The target is a DUF1488 family protein.

Target sequence: MRIREDKYWEWADAGLHSRSHDEVLSDGTSIDVQVRLSRTGATQLFLGVYARHGKALLEEYYPTRPSESMSRALVWGVDRARAMVAELQPEEPLALLRRA

Starting minibinder sequence: NPLEGKHFTREEVREYFERMLAFFRRYVAGEAVDELERLVDAVFALADEDTLNGALTQAYDEYEDALKDPGEAAEAVRQITRMLRGQVRKLRAQ

This is the structural model for those sequences.
């Protein structure tokens, strides 16, 4: 169960339909990327990263993605969420790096 | 989510929310469920039928988790409450 924080609820709008990418990593970290069109036709994007117990590690939203289709914004959002997971989960322990 | 892609009348949406509230009252502190009920009433006063259907679908996601594990019922109430509070705020700002 994901525990959404304020940025998600600022983003959320029950009157709009979203396309989503939902991904669970091997350590239980999950990625939630959503795209939609606003009521005026602007591409909007949300991305969130959540720990295995549901705690939000990161939530971002973009009220407009200028000149991007929903499909293109979704790809960008997934790539960004994966990159942010790497920043939030430091490199492997130093003992493993010593073996190199 | 079994409700996704379906469309319900206002009356049907109300019936679903009433069933959820009854379930939550069995497992969650009454004051938290009272606040949730107030927010359900507020969103019904403000939202059109399409928005009510979207709210139901989002709430049902949390409710399903609590059906599978009632130990999660308090968190489900908190999340639905945050969803409805945010939606009421948006509707009042329009």
């Amino acid at each position: 169960m994901r525990i959404r924080e304020d940025k998600y609820w600022e983003w959320a709008d029950a009157g709009l339909h979203s396309r989503s990418h939902d991904e669970v990593l091997s350590d239980g970290t999950s990625i939630d990327v959503q795209v939609r069109l606003s009521r005026t036709g602007a591409t909007q994007l949300f991305l969130g990263v959540y720990a295995r117990h549901g705690k939000a590690l990161l939530e971002e939203y973009y009220p407009t993605r200028p000149s991007e289709s929903m499909s293109r914004a979704l790809v960008w959002g997934v790539d960004r969420a994966r990159a942010m997971v790497a920043e939030l989960q430091p490199e492997e322990p130093l003992a493993l790096l010593r073996r190199a | 989510n079994p409700l996704e892609g379906k469309h319900f009348t206002r009356e049907e949406v109300r019936e679903y929310f009433e069933r959820m509230l009854a379930f939550f009252r069995r497992y969650v502190a009454g004051e938290a469920v009272d606040e949730l009920e107030r927010l359900v009433d507020a969103v019904f006063a403000l939202a059109d039928e399409d928005t009510l259907n979207g709210a139901l679908t989002q709430a049902y996601d949390e409710y399903e988790d609590a059906l599978k594990d009632p130990g999660e019922a308090a968190e489900a109430v908190r999340q639905i409450t945050r969803m409805l509070r945010g939606q009421v705020r948006k509707l009042r700002a329009q």

All structures and outcomes described here are computational predictions, and none has been tested experimentally.

The first mutant carries M83F in binder helix 4. M83 has no assignable partners, because the starting design cannot be placed reliably on the target. The swap is predicted to be very helpful. F83 rests against target W9, A12 and A14, and its rigid, nonpolar ring probably anchors the binder on this hydrophobic patch better than a flexible methionine. This mutant becomes the working design.

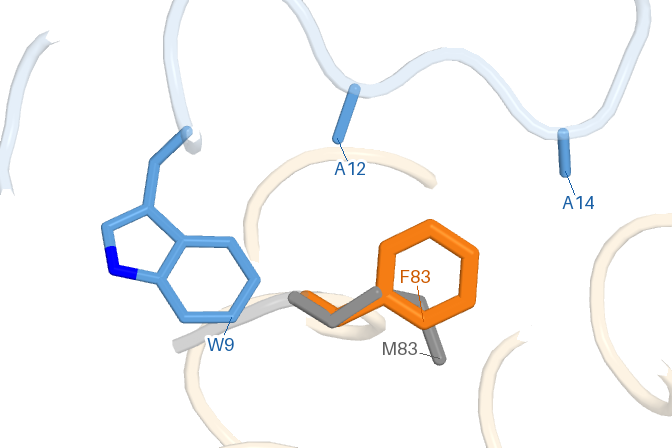
M83F beside target W9, A12 and A14, with the old side chain in gray, the new one in orange and target residues in blue. These views use one predicted model apiece and draw its polar contacts as dashes; the text goes by what most predictions agree on, which may be fewer bonds.

E75Y changes a helix 4 glutamate that lies against target M1 and I3. The prediction is that this is very harmful. The binder no longer has a dependable placement, possibly because a bulky ring fits poorly beside the target's N-terminus. E75 stays.

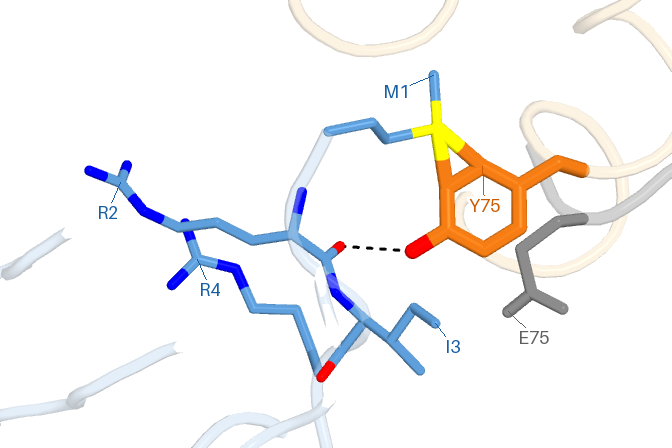
E75Y with target M1, R2, I3 and R4.

E75F replaces the same glutamate, next to target M1 and I3, with phenylalanine. It too is predicted to be very harmful, and the arrangement of the complex is again uncertain. Since the two rings fare alike, aromatic bulk is a likelier cause than the tyrosine hydroxyl.

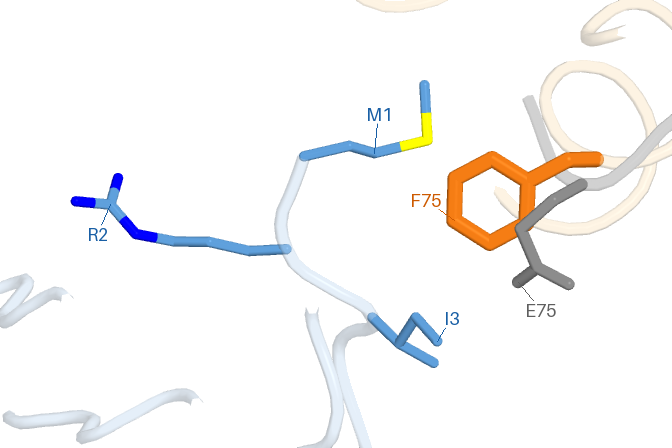
E75F with target M1, R2 and I3.

The next mutant combines D65N, at a helix 3 residue touching target M1, with F83M, at the ring that meets target W9, A12 and A14. Together they are predicted to be very harmful. No reliable complex emerges. The starting design behaves the same way with M83, so losing the ring is enough to explain the result, and the effect of D65N remains unknown.

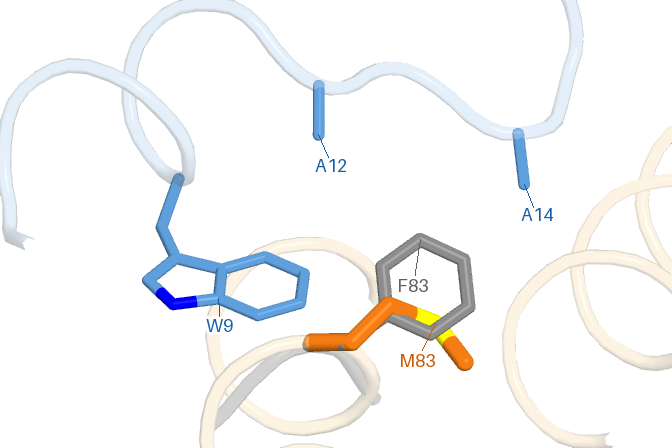
F83M near target W9, A12 and A14.

Q58L and Q79W replace two binder glutamines. Q58 in helix 3 hydrogen-bonds to target Y8, while Q79 in helix 4 contacts target I3 and W9 and hydrogen-bonds to the R4 backbone. The predicted effect is very harmful, leaving the binder without a well-defined position. Lost hydrogen bonds or crowding by tryptophan could be responsible, but this mutant cannot separate the swaps.

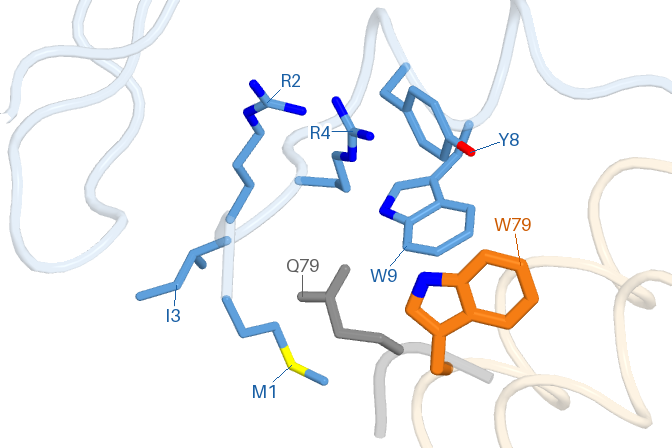
Q79W among target M1, R2, I3, R4, Y8 and W9.

D65W and R82Y put aromatic rings where binder D65 touches target M1 and where R82, in helix 4, lies against target W9. This pair is predicted to be harmful. W65 and Y82 keep those same partners, so the contacts do not explain the decline. Neither swap is kept.

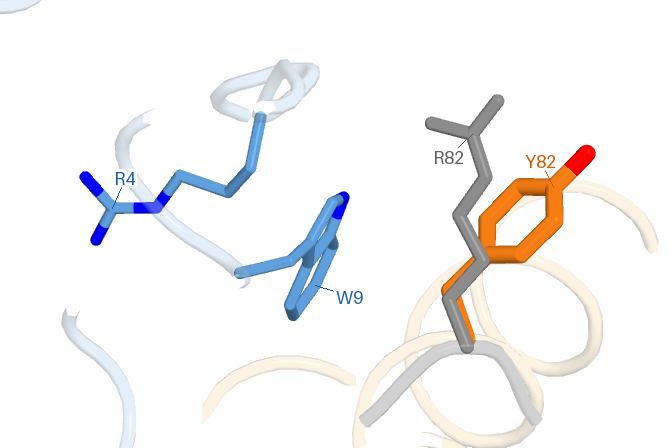
R82Y beside target R4 and W9.

E62Y alters a helix 3 glutamate that only grazes target M1. The swap is predicted to be helpful. Y62 sits against M1 and hydrogen-bonds to the backbone of target R2, and elsewhere binder K90 gains a hydrogen bond to the target E10 backbone. Tyrosine probably suits this spot by offering both a ring for the methionine and a hydroxyl for exposed backbone. Y62 joins F83 in the working design.

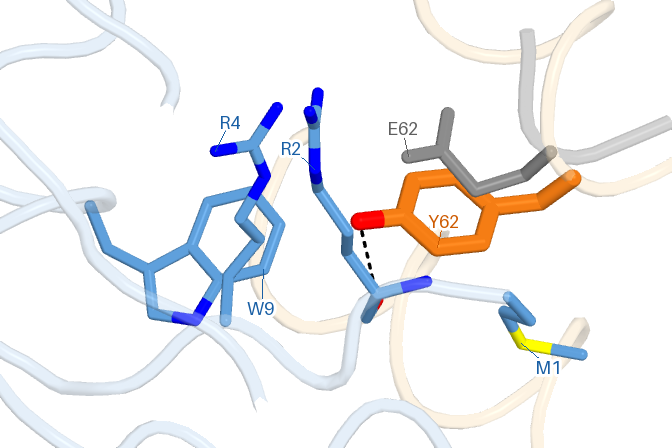
E62Y with target M1, R2, R4 and W9.

R19E changes a helix 1 residue with no lasting target contact, and the accompanying T51G changes a helix 3 residue that rests on target A14 and G15. The combination is predicted to be very harmful. E19 also stays out of the interface, while G51 hardly reaches its two neighbors. Glycine may cost both packing and helix stability, although the charge reversal at position 19 could contribute.

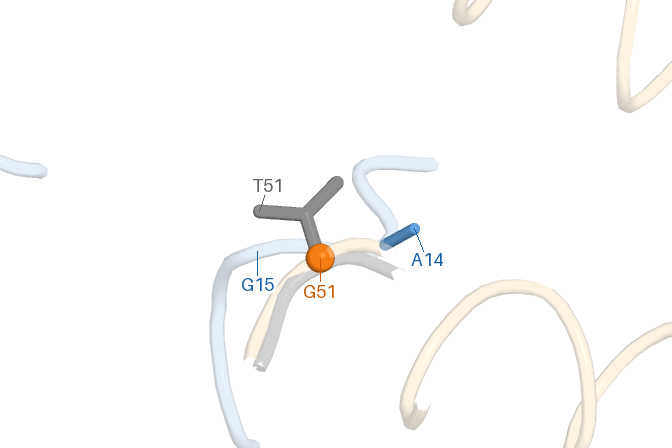
T51G beside target A14 and G15.

Q79D shortens the binder side chain that, in the working design, contacts target I3 and hydrogen-bonds to the R4 backbone. It is predicted to be very harmful, and the binder cannot be placed with confidence. Aspartate may be too short to reach that backbone, and it brings a charge next to the nonpolar I3.

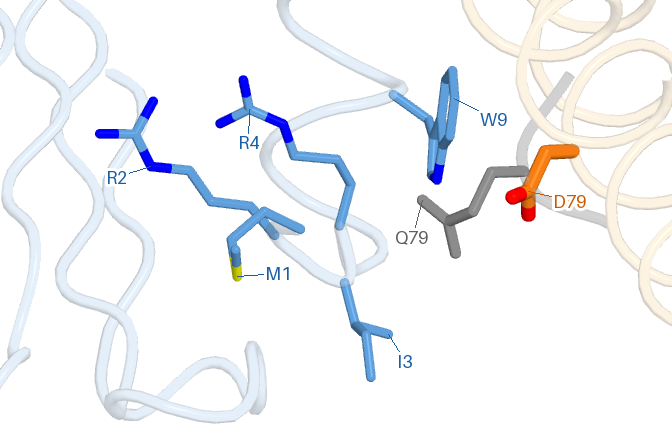
Q79D with target M1, R2, I3, R4 and W9.

Q79E keeps the length of that glutamine but presents a carboxylate to target I3 and the R4 backbone. Here the prediction is a harmful change, though a milder one than Q79D. E79 retains both contacts, but binder Y62 loses its hydrogen bond to the target R2 backbone. Length seems to preserve the local fit, while a neutral amide, which can donate as well as accept hydrogen bonds, appears to suit the site better. Q79 stays.

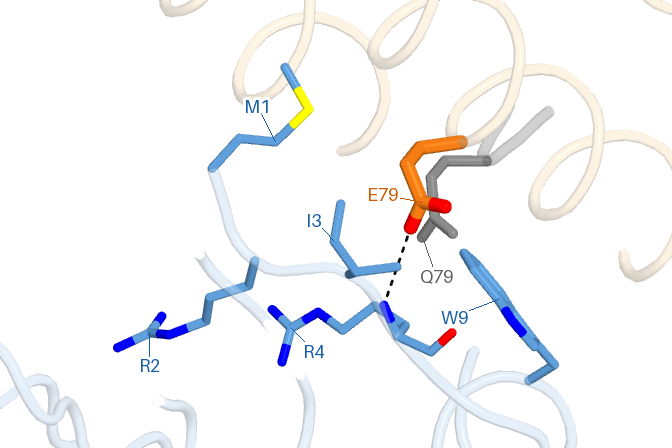
Q79E with target M1, R2, I3, R4 and W9.

T51H places an imidazole where the binder's threonine meets target A14 and G15. This swap is predicted to be harmful. H51 touches the same residues, so the contacts give no clear reason. The compact threonine may simply match this loop more closely.

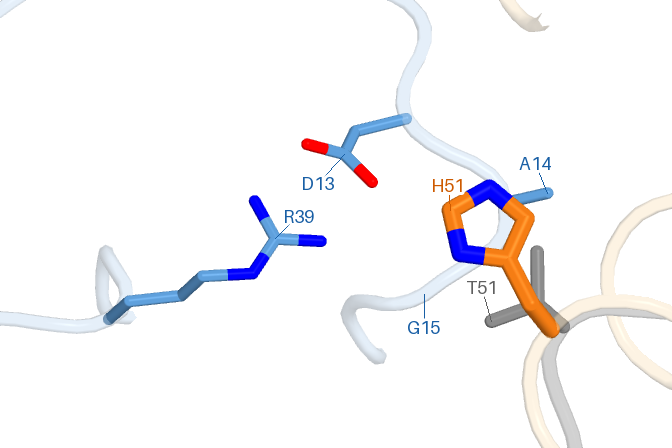
T51H near target D13, A14, G15 and R39.

V43Y enlarges a helix 2 residue that makes no consistent contact with the target. A harmful effect is predicted. Y43 just brushes target A14, which may be too little to offset any disturbance the ring causes among the binder's own helices. V43 is retained.

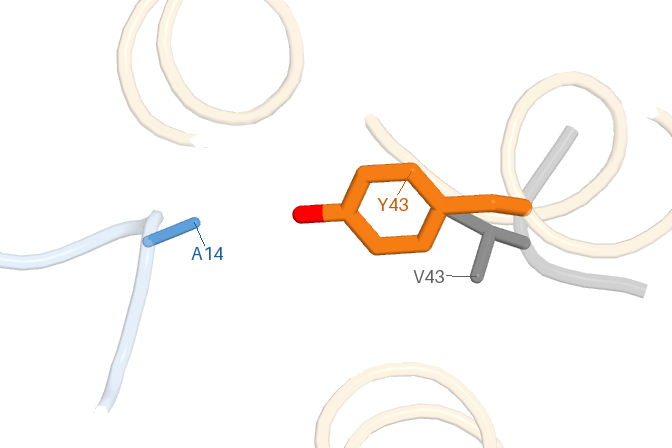
V43Y and target A14.

D50Q and Q58F both fall in helix 3, where D50 makes only glancing contact with target A14 and Q58 hydrogen-bonds to target Y8. The pair is predicted to be very helpful. Q50 hydrogen-bonds to the target G15 backbone, and F58 lies against target Y8 and W9. Binder Y62 also gains packing against target R2, as does F83 against A14, while K90 loses its bond to the E10 backbone. Longer reach at position 50 and aromatic packing at 58 are both plausible causes, and neither is tested alone. Both swaps enter the working design.

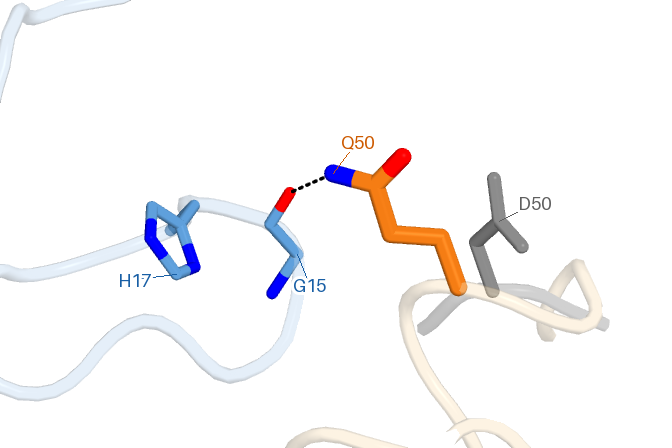
D50Q beside target G15 and H17.

F83H exchanges the binder ring that covers target W9, A12 and A14 for a smaller, polar one. This is predicted to be very harmful, with no trustworthy placement of the binder. Taken with the methionine results, it suggests that the patch needs a side chain that is both aromatic and hydrophobic.

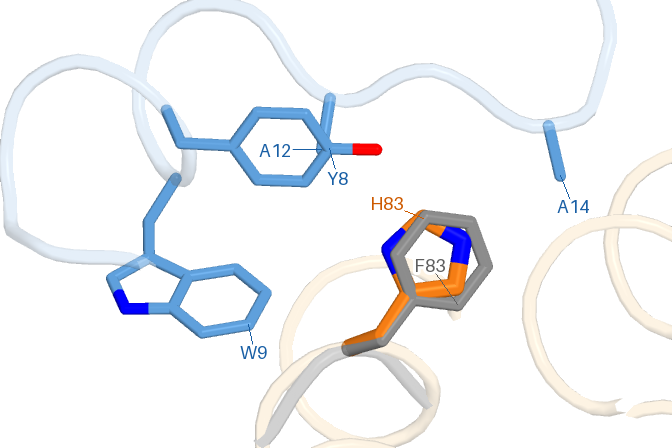
F83H laid onto the working design's pose, with target Y8, W9, A12 and A14.

A55M and Q79Y come together in the next mutant. A55 in helix 3 lightly touches target A14, and binder Q79 contacts target I3 and W9 while bonding to the R4 backbone. In combination they are predicted to be very harmful. The complex becomes too uncertain to assign contacts. Both swaps add bulk, and either could crowd the interface.

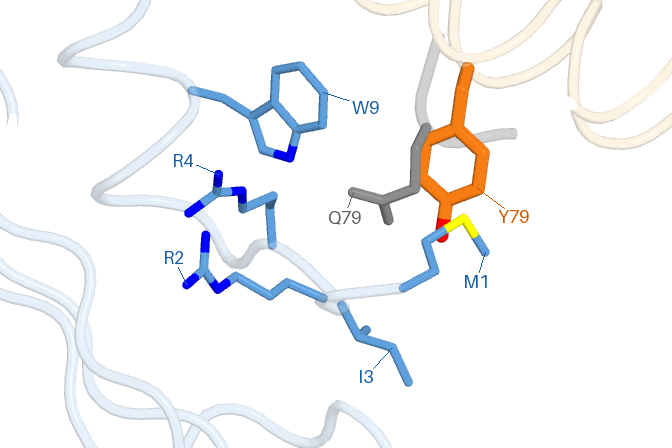
Q79Y with target M1, R2, I3, R4 and W9.

E75Q removes the charge from the binder glutamate lying along target M1 and I3. The swap is predicted to be harmless, leaving the design about level. Q75 keeps both partners, and binder Q79 picks up packing against target R4. Shape therefore seems to matter more than charge at position 75, which fits the poor results with aromatic rings. The working design keeps E75.

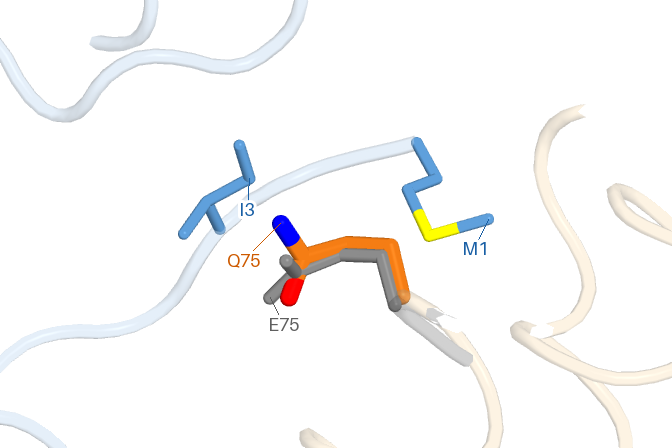
E75Q beside target M1 and I3.

Q79W is now made alone, replacing the glutamine that touches target I3 and W9 and bonds to the R4 backbone. By itself it is predicted to be very harmful, and the binder loses its defined position. The indole probably cannot fit this space or reproduce the amide's hydrogen bond. That could also account for the earlier pairing with Q58L.

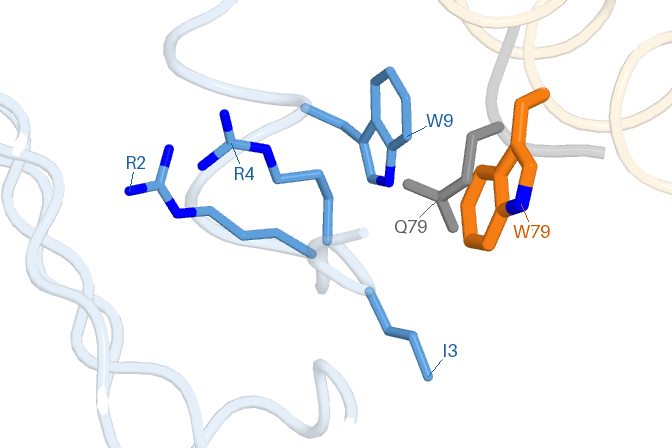
Q79W with target R2, I3, R4 and W9.

A55R lengthens the binder alanine that skims target A14, while E75D shortens the glutamate against target M1 and I3. The double swap is predicted to be very harmful. With no reliable complex to inspect, the cause stays open: arginine may crowd the loop around A14, aspartate may fall short of M1 and I3, or both.

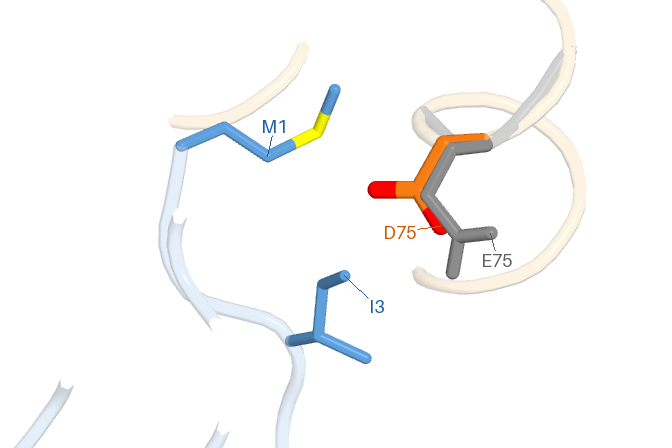
E75D laid onto the working design's pose, with target M1 and I3.

E72W replaces a helix 4 glutamate in contact with target M1. It is predicted to be harmless but brings no clear gain. W72 still touches M1, and binder D65 gains a hydrogen bond to the M1 backbone. The position may be exposed enough to accommodate a large ring without benefiting from it. E72 stays.

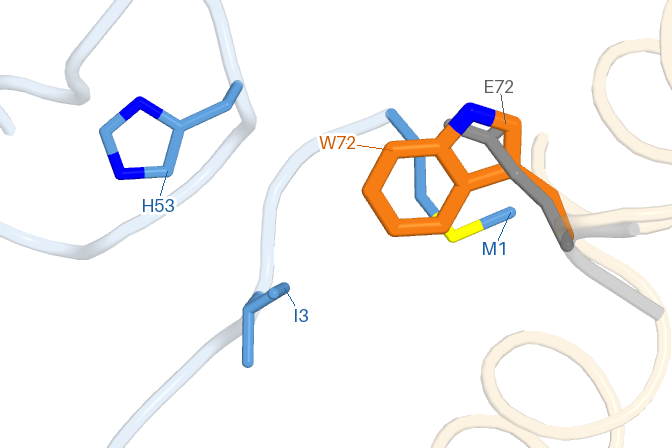
E72W near target M1, I3 and H53.

The best design overall carries D50Q, Q58F, E62Y and M83F. It ranks far above the starting design, and its interface is predicted with confidence.

Final sequence: NPLEGKHFTREEVREYFERMLAFFRRYVAGEAVDELERLVDAVFALADEQTLNGALTFAYDYYEDALKDPGEAAEAVRQITRFLRGQVRKLRAQ

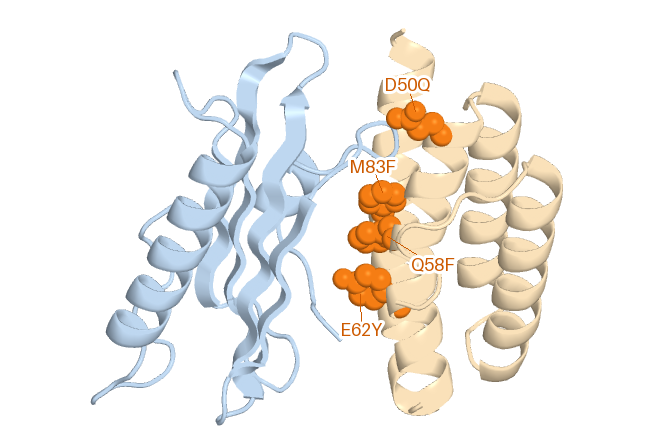
The whole final complex, with the target in pale blue, the binder in pale orange and the side chains that differ from the start as orange spheres.

The predictions favor a binder whose helices 3 and 4 cover the target's N-terminal residues M1 to R4, its aromatic pair Y8 and W9, and its loop from A12 to G15. Aromatic rings suit specific sites. Binder position 83 favors phenylalanine against target W9, A12 and A14. Position 62 favors tyrosine, which in the final complex rests on target M1 and R2 and hydrogen-bonds to R4 and the R2 backbone. F58 against target Y8 and W9 is favored jointly with Q50, which reaches the G15 backbone.

Elsewhere the predictions favor polar side chains of matching size. Binder position 79 does best with glutamine, bonded to the target R4 backbone, position 75 accepts glutamate or glutamine along target M1 and I3, and position 51 prefers threonine to histidine. Binder Q87 and K90 add hydrogen bonds to the backbone of the target loop, though neither is varied here. D65, E72 and A76 of the binder border target M1, and R82 flanks W9.

The swaps predicted to be worth avoiding are methionine or histidine at 83, aromatic rings at 75, acidic residues or tryptophan at 79, and tyrosine at 43. Glycine at 51, larger residues at 55, tyrosine at 79 and rings at 65 and 82 are also suspect, although each is seen only alongside another swap.